Edits to a minibinder against a MerR family regulator

The target is a MerR family transcriptional regulator from Bacillota.

Target sequence: MNITEAGKQTSLTPNTLRYYERIGLIPPVARNKGGTREYTSKDLCWIEFIKTMRSAGLSPETLIEYVALSQLGDTTLEARKDILELQREVLQEKLEFIQQTLARIDIKIENYRTDIYQKNHPSQNQKQEEADL

Starting binder, the first template: MSRRRRREVKIELVFAVYRLIREVRARNPPTPESERREAAYIARASELARAIMTEPDPNPPIAELLDLIPDYARAN

Here is the predicted structure of the unmutated complex.
């Protein structure tokens, strides 16, 4: 498919797709006999992978190295695995932080729910006035 | 040095290892001899990268890997 169709399928502009190829963020795209870029399903898989990794917080610099490693063949398989294992660890830490933040928010929500309930049921509010001191 | 910091340093050095391979390949077509030198370089770099993660003190294997890269550049 041409660059316009690839851009529509990946939700990227043609200028962004050319830029990604120029800086090495995606592998080189083959040209047809007319010298026009011809995107394959493999090229689209690469684009979607890069989009996903960027949204997850991998730097463009790291992804450029990852792409370069992939073009060297099977000798770099372990190095590529190491990069993804590190990113997995970074994402796991972010997940744990988000989970801790949710736990703090849940505590606050529960405290407010208790305060609202006590205000709506005055016969049970005597201990709340002591806690507010 | 934390285990996470060790892994980060290892990955940066491995990037440098393979960037140099790409530069050397770009200057010279492959020969059986150049392929043997590259394989030896990769093998040694892999040993040192593993040592960074496994040794009690990561600094000796880090220093040796930092020397390996320019040594390969000078030989190729």
């Amino acid at each position: 498919m041409n660059i316009t169709e690839a851009g529509k399928q990946t939700s990227l502009t043609p200028n962004t797709l050319r830029y990604y190829e120029r800086i090495g963020l995606i592998p080189p795209v083959a040209r047809n006999k007319g010298g026009t870029r011809e995107y394959t399903s493999k090229d689209l898989c690469w684009i979607e992978f890069i989009k996903t990794m960027r949204s997850a917080g991998l730097s463009p610099e790291t992804l450029i190295e990852y792409v370069a490693l992939s073009q060297l063949g099977d000798t770099t398989l372990e190095a590529r695995k190491d990069i993804l294992e590190l990113q997995r660890e970074v994402l796991q830490e972010k997940l744990e932080f988000i989970q801790q933040t949710l736990a703090r928010i849940d505590i606050k929500i529960e405290n407010y729910r208790t305060d609202i309930y006590q205000k709506n049921h005055p016969s049970q509010n005597q201990k709340q006035e002591e806690a507010d001191l | 040095m934390s285990r996470r910091r060790r892994r980060e340093v290892k990955i940066e050095l491995v990037f440098a290892v393979y960037r140099l391979i790409r530069e050397v390949r770009a200057r010279n077509p492959p020969t059986p001899e150049s392929e043997r030198r590259e394989a030896a370089y990769i093998a040694r770099a892999s040993e040192l990268a593993r040592a960074i993660m496994t040794e009690p003190d990561p600094n000796p294997p880090i220093a040796e890997l930092l020397d390996l890269i320019p040594d390969y550049a000078r030989a190729n």

All structures and binding effects here come from computation rather than measurement.

Q: Is editing the binder's isoleucine 11 to valine, tyrosine 18 to phenylalanine and proline 60 to glutamate an upgrade?

A: No, more of a predicted sidegrade, so the template, the best design so far, stays. Val11 loses the target's Asp82. Phe18 gives up a hydrogen bond to the target's Thr75 backbone but keeps the ring's packing and adds Ala79. Position 60 makes no lasting contact either way.

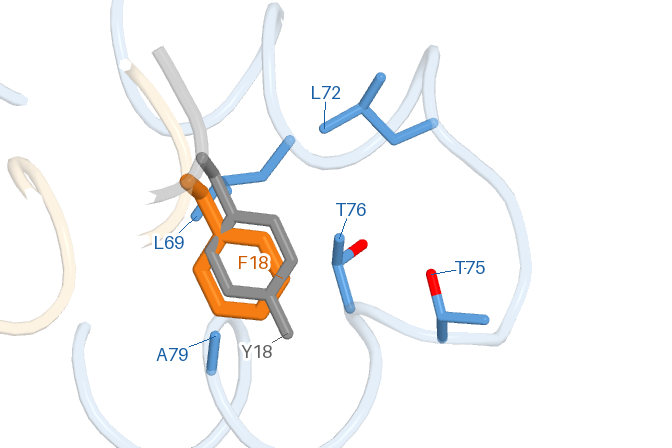
Tyrosine 18 (gray) to phenylalanine (orange), with target Leu69, Leu72, Thr75, Thr76 and Ala79 in blue. Dashes in these pictures mark polar contacts in a single prediction; the description keeps to bonds found in a majority of the models.

Q: Does binding rise after editing arginine 4 to asparagine, phenylalanine 15 to lysine and tyrosine 18 to threonine?

A: No, predicted binding falls sharply, and the mutant cannot be placed reliably. The template's Arg4 pairs with target Glu93, while its two rings cover a patch around target Leu69. Any of these losses could matter.

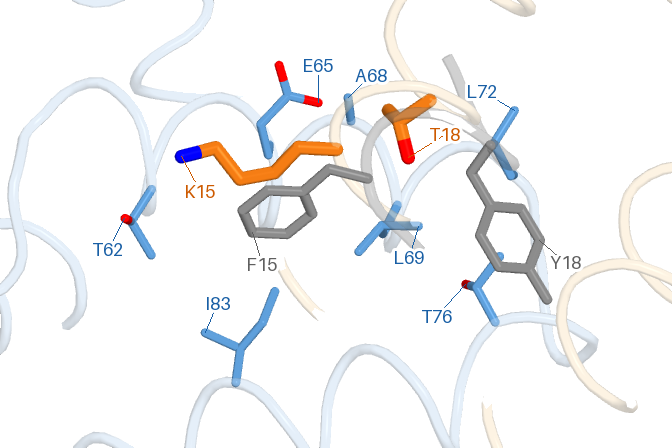
Tyrosine 18 to threonine and phenylalanine 15 to lysine, near target Glu65, Leu69, Leu72 and Ile83.

Q: Is the serine 46 to isoleucine mutant predicted to strengthen or weaken binding?

A: Neither; predicted binding stays about the same, and serine remains. On the binder's second helix, Ser46 has no steady partner, and isoleucine only grazes target Thr75 and Glu78, probably burying too little surface to matter.

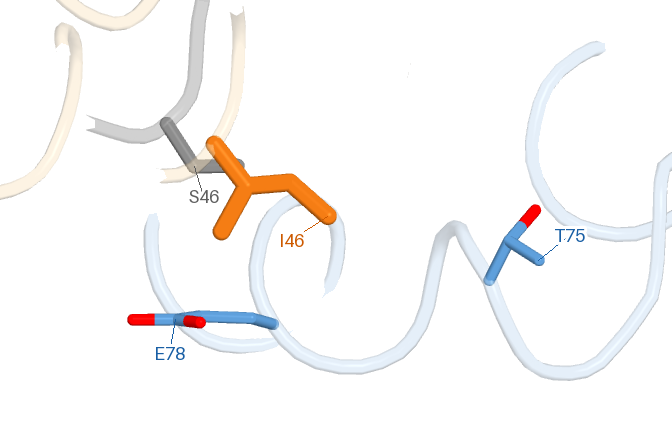
Serine 46 to isoleucine, with target Thr75 and Glu78.

Q: Does editing phenylalanine 15 to asparagine damage the interface?

A: No, it is predicted to benefit binding, and this mutant becomes the template. Phe15 lies against target Glu65, Leu69 and Ile83, whereas Asn15 keeps only Glu65. Lost contacts do not explain a gain, though the bulky ring may fit awkwardly beside the charged glutamate.

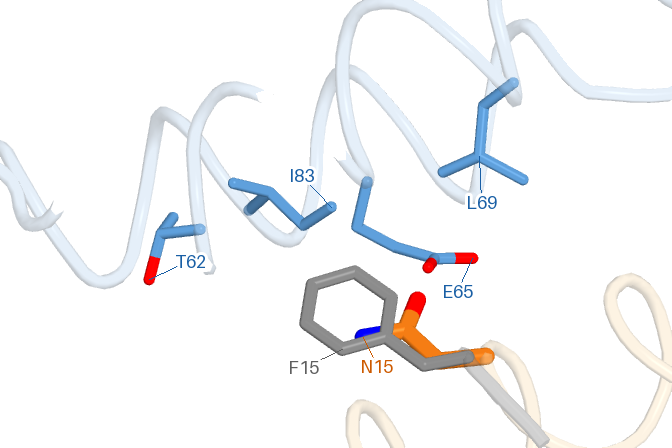
Phenylalanine 15 to asparagine, with target Thr62, Glu65, Leu69 and Ile83.

Q: Does the isoleucine 11 to aspartate mutant bind more tightly than the template?

A: No; predicted binding is far weaker, with no dependable bound arrangement. Ile11 nestles against target Asp82, Ile83 and Leu86. Aspartate would put a negative charge beside another acid and against nonpolar side chains, both probably costly.

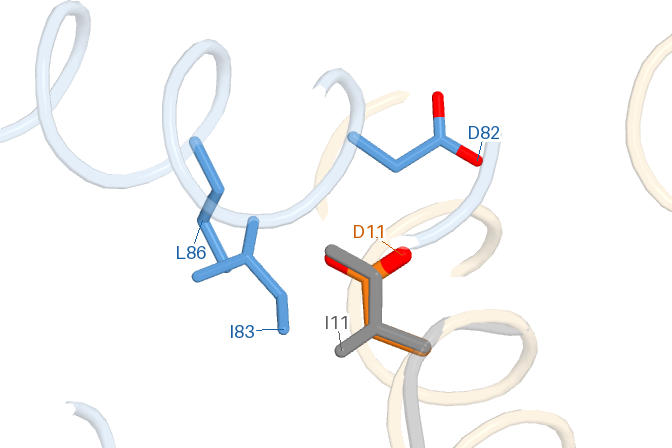
Isoleucine 11 to aspartate, overlaid on the template's pose, with target Asp82, Ile83 and Leu86.

Q: Is valine 14 to leucine an upgrade?

A: No, a large predicted downgrade. Val14 only brushes target Ala79, yet with leucine the binder's placement becomes uncertain. That light contact says little about why; leucine's wider, branched end may not fit.

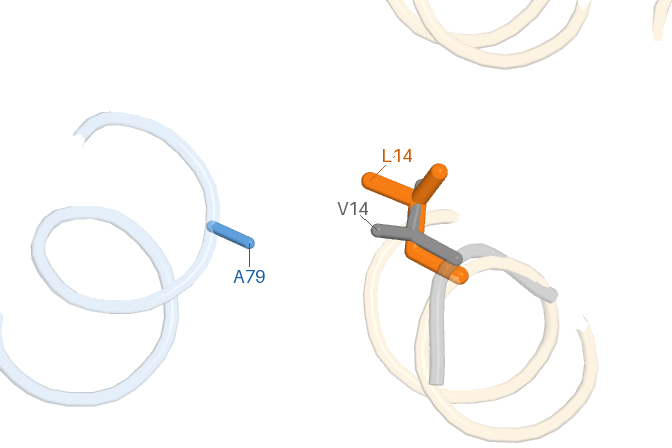
Valine 14 to leucine, with target Ala79.

Q: Does binding rise after editing asparagine 15 to isoleucine?

A: No, predicted binding stays flat, and asparagine is kept. Both side chains rest on target Glu65, while elsewhere the binder's Arg7 loses its packing against target Leu86. Position 15 apparently accepts both polar and nonpolar residues.

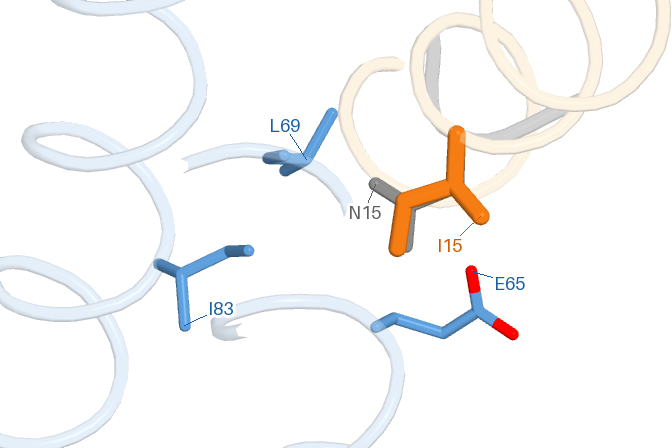
Asparagine 15 to isoleucine, with target Glu65, Leu69 and Ile83.

Q: Are arginine 4 to tyrosine and arginine 7 to tyrosine together predicted to strengthen or weaken binding?

A: They are predicted to weaken it greatly, leaving no convincing complex. In the template, Arg4 forms a salt bridge with target Glu93 and Arg7 leans on target Leu86. Lost charge near an acidic surface, or the bulk of the rings, could be responsible.

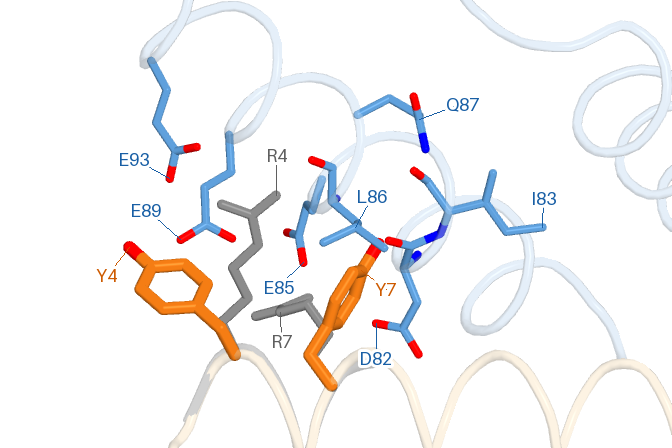
Arginines 4 and 7 to tyrosine, overlaid on the template's pose, near target Leu86, Glu89 and Glu93.

Q: Does editing lysine 10 to arginine and arginine 22 to asparagine damage the interface?

A: Yes, predicted binding suffers badly, and the mutant's docking is unclear. Lys10 pairs with target Asp82; Arg22 pairs with target Glu65 and lies across Ala68 and Leu72. Arg10 preserves the charge, so the short, neutral Asn22 is the likelier cause, but the edits are not separated.

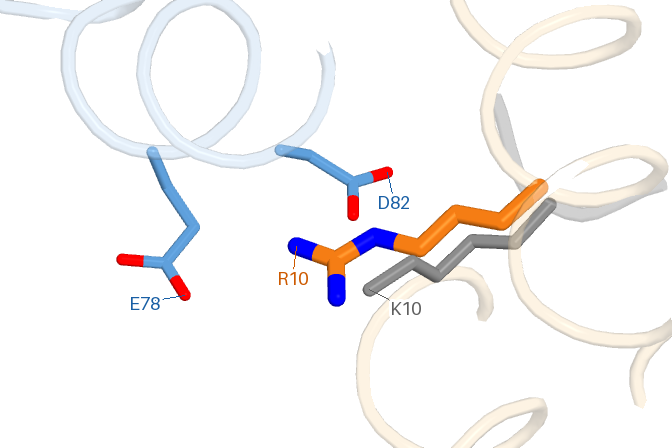
Lysine 10 to arginine, with target Glu78 and Asp82.

Q: With isoleucine 11 to valine alone, does the mutant bind more tightly than the template?

A: No; modelled binding is weaker. One carbon smaller, valine keeps target Asp82 and Leu86 but loses Ile83, suggesting that isoleucine fills this nonpolar spot better. The accompanying edits or the different template may mask this cost in the first mutant.

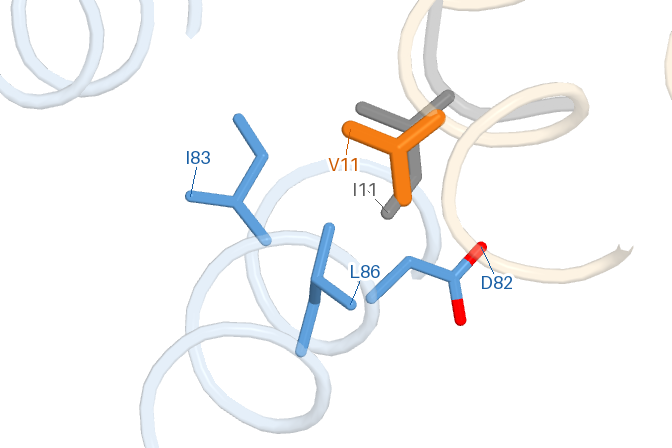
Isoleucine 11 to valine, with target Asp82, Ile83 and Leu86.

Q: Is arginine 7 to leucine an upgrade?

A: Yes, a large predicted upgrade, and the new template. Leu7 keeps arginine's contact with target Leu86 and adds Asp82. Elsewhere, the binder's Arg3 gains a salt bridge to target Glu89, and its Lys10 gains one to target Glu78 plus packing on Asp82. Leucine favors helices and suits a nonpolar neighbor, so it may seat this stretch of the first helix better.

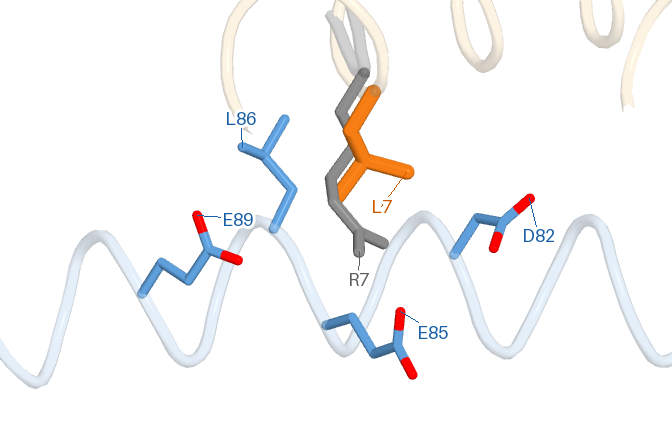
Arginine 7 to leucine, with target Asp82, Glu85, Leu86 and Glu89.

Q: Does binding rise after editing asparagine 15 to phenylalanine in this template?

A: No, predicted binding falls, so Asn15 stays. The ring again reaches target Leu69 and Ile83 as well as Glu65. As in the earlier comparison of these residues, touching more of the target need not mean fitting it better.

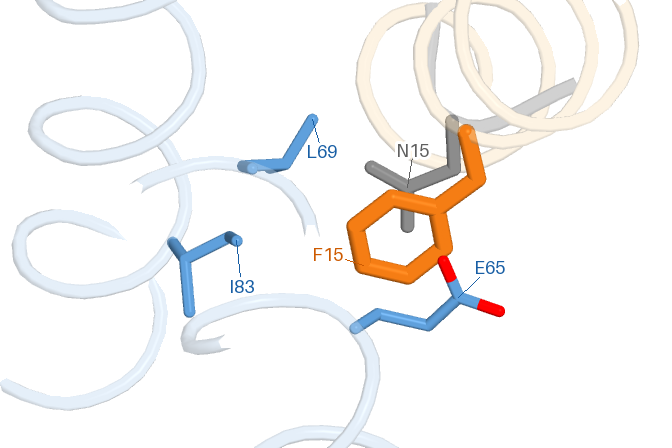
Asparagine 15 to phenylalanine, with target Glu65, Leu69 and Ile83.

Q: Is combining tyrosine 18 to glutamate with arginine 22 to leucine predicted to strengthen or weaken binding?

A: It is predicted to weaken it severely, and no trustworthy placement emerges. The edits remove the ring covering target Leu69, Leu72 and Thr76, and the salt bridge to target Glu65. They also make the binder more negative, which probably suits this acidic surface poorly.

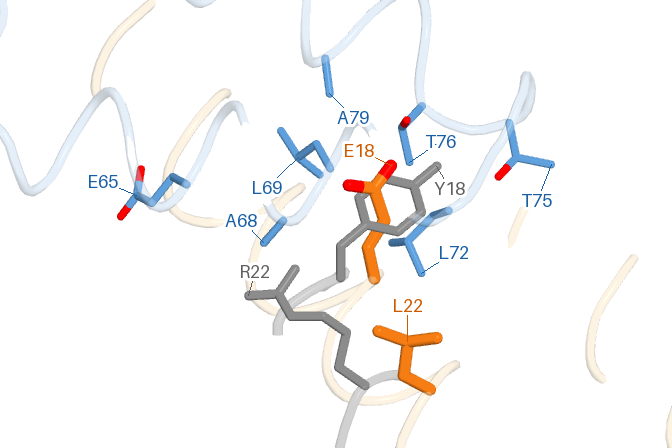
Tyrosine 18 to glutamate and arginine 22 to leucine, near target Glu65, Leu69, Leu72 and Thr76.

Q: Do arginine 3 to tyrosine, tyrosine 18 to leucine and arginine 25 to methionine together damage the interface?

A: Yes, binding is expected to suffer greatly, with the bound geometry left in doubt. In the template, Arg3 pairs with target Glu89 and Arg25 merely skims target Leu72. Leu18 lacks tyrosine's flat ring and cannot make its hydrogen bond to target Thr75, a plausible but unisolated cause.

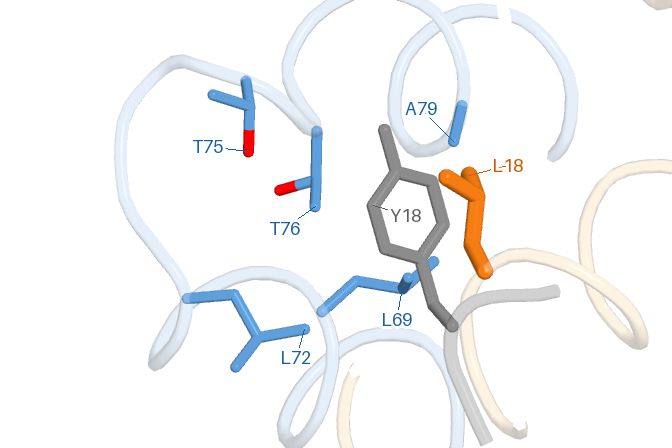
Tyrosine 18 to leucine, overlaid on the template's pose, near target Leu69, Leu72, Thr75 and Thr76.

Q: Does the mutant with arginine 3 to glutamate and tyrosine 18 to leucine bind more tightly than the template?

A: No; computed binding is far weaker, again without a settled pose. Glu3 may repel target Glu89, which arginine attracts. Every mutant lacking an aromatic residue at position 18 fares much worse, though each carries other edits too.

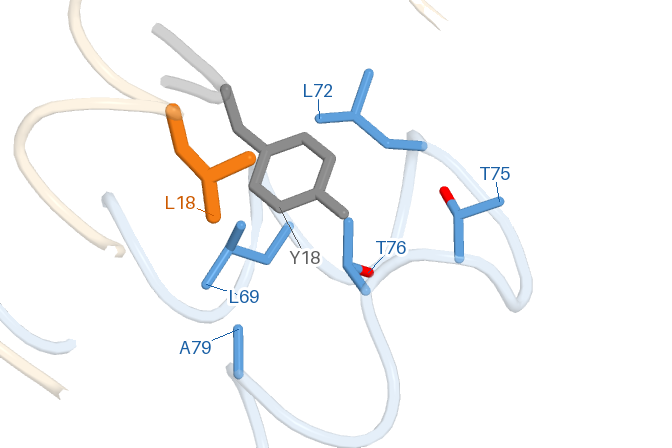
Tyrosine 18 to leucine, with target Leu69, Leu72, Thr75, Thr76 and Ala79.

Q: Is the combination of arginine 4 to valine, isoleucine 11 to valine and arginine 25 to glutamine an upgrade?

A: No, a large predicted downgrade. Val4 loses the salt bridge to target Glu93 and only grazes Leu86 and its neighbors. Val11 again loses target Ile83, and Gln25 drops a faint contact with target Leu72. Val11 is unfavorable alone, and the broken salt bridge probably adds to the cost.

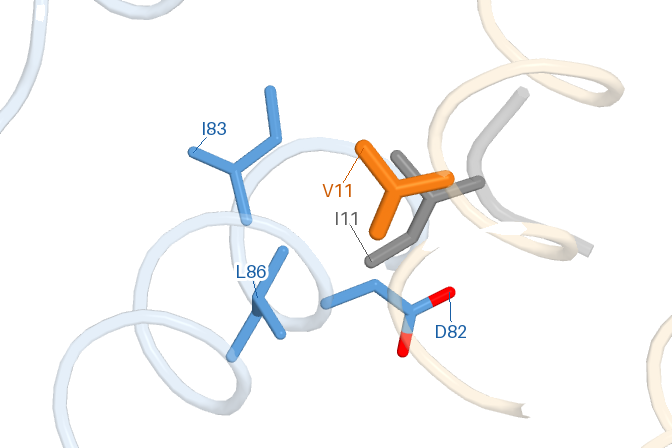
Isoleucine 11 to valine, with target Asp82, Ile83 and Leu86.

Q: Does binding rise after editing valine 14 to glutamate and asparagine 15 to lysine?

A: Yes, predicted binding rises, and both edits enter the template. Glu14 packs against target Ala79 more fully than valine, despite lying near the like charges of target Glu78 and Asp82. Lys15 keeps asparagine's contact with target Glu65. On the binder's second helix, Ile42 now meets target Thr75, and Arg50 gains packing and a salt bridge with target Glu78. These gains may outweigh the repulsion, but neither edit can take sole credit.

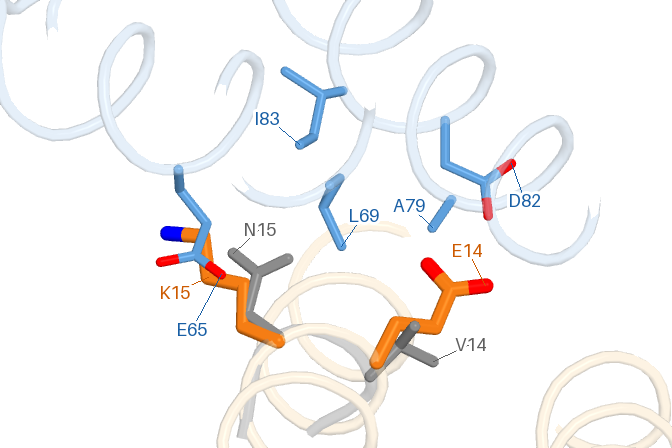
Valine 14 to glutamate and asparagine 15 to lysine, near target Glu65, Ala79 and Asp82.

Q: Are arginine 3 to lysine, lysine 15 to leucine and serine 46 to isoleucine together predicted to strengthen or weaken binding?

A: They are predicted to strengthen it, and all are kept. Lys3 gives up arginine's salt bridges to target Glu85 and Glu89. Leu15 holds target Glu65 and adds Leu69, while Ile46 gains a light touch on target Thr75 and Glu78. Since Ile46 alone is neutral on the starting binder, leucine's nonpolar packing is a plausible, unproven explanation.

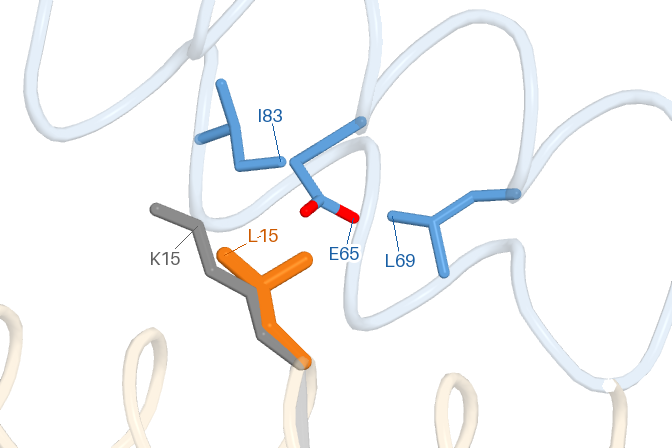
Lysine 15 to leucine, with target Glu65, Leu69 and Ile83.

This last mutant is the best overall, with far better predicted binding than the start. It carries Lys3, Leu7, Glu14, Leu15 and Ile46.

Final sequence: MSKRRRLEVKIELELAVYRLIREVRARNPPTPESERREAAYIARAIELARAIMTEPDPNPPIAELLDLIPDYARAN

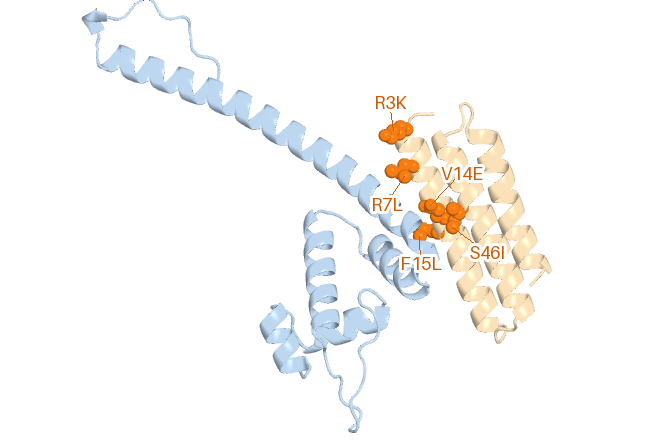
The final complex, with the target pale blue, the binder pale orange and side chains that differ from the start as orange spheres.

The predictions favor a binder whose first helix lays nonpolar side chains on the target's exposed leucines and flanks them with positive charges. Leu7 and Ile11 cover the patch around target Leu86. Position 18 appears to need an aromatic ring against target Leu69 and Leu72, with tyrosine also bonding to the target's Thr75 backbone. Position 15 accepts varied side chains, with leucine in the best design. Around this core, the binder's Arg4 pairs with target Glu93, its Lys10 with Glu78 and Asp82, its Arg19 and Arg22 with Glu65, and its Arg50 with Glu78. The salt bridges from binder position 3 seem dispensable.

The predictions disfavor valine or aspartate at binder position 11, phenylalanine at 15, and leucine at 14, although glutamate there is accepted. They also argue against removing Arg4, Arg22 or the ring at position 18, though that evidence comes only from combined edits.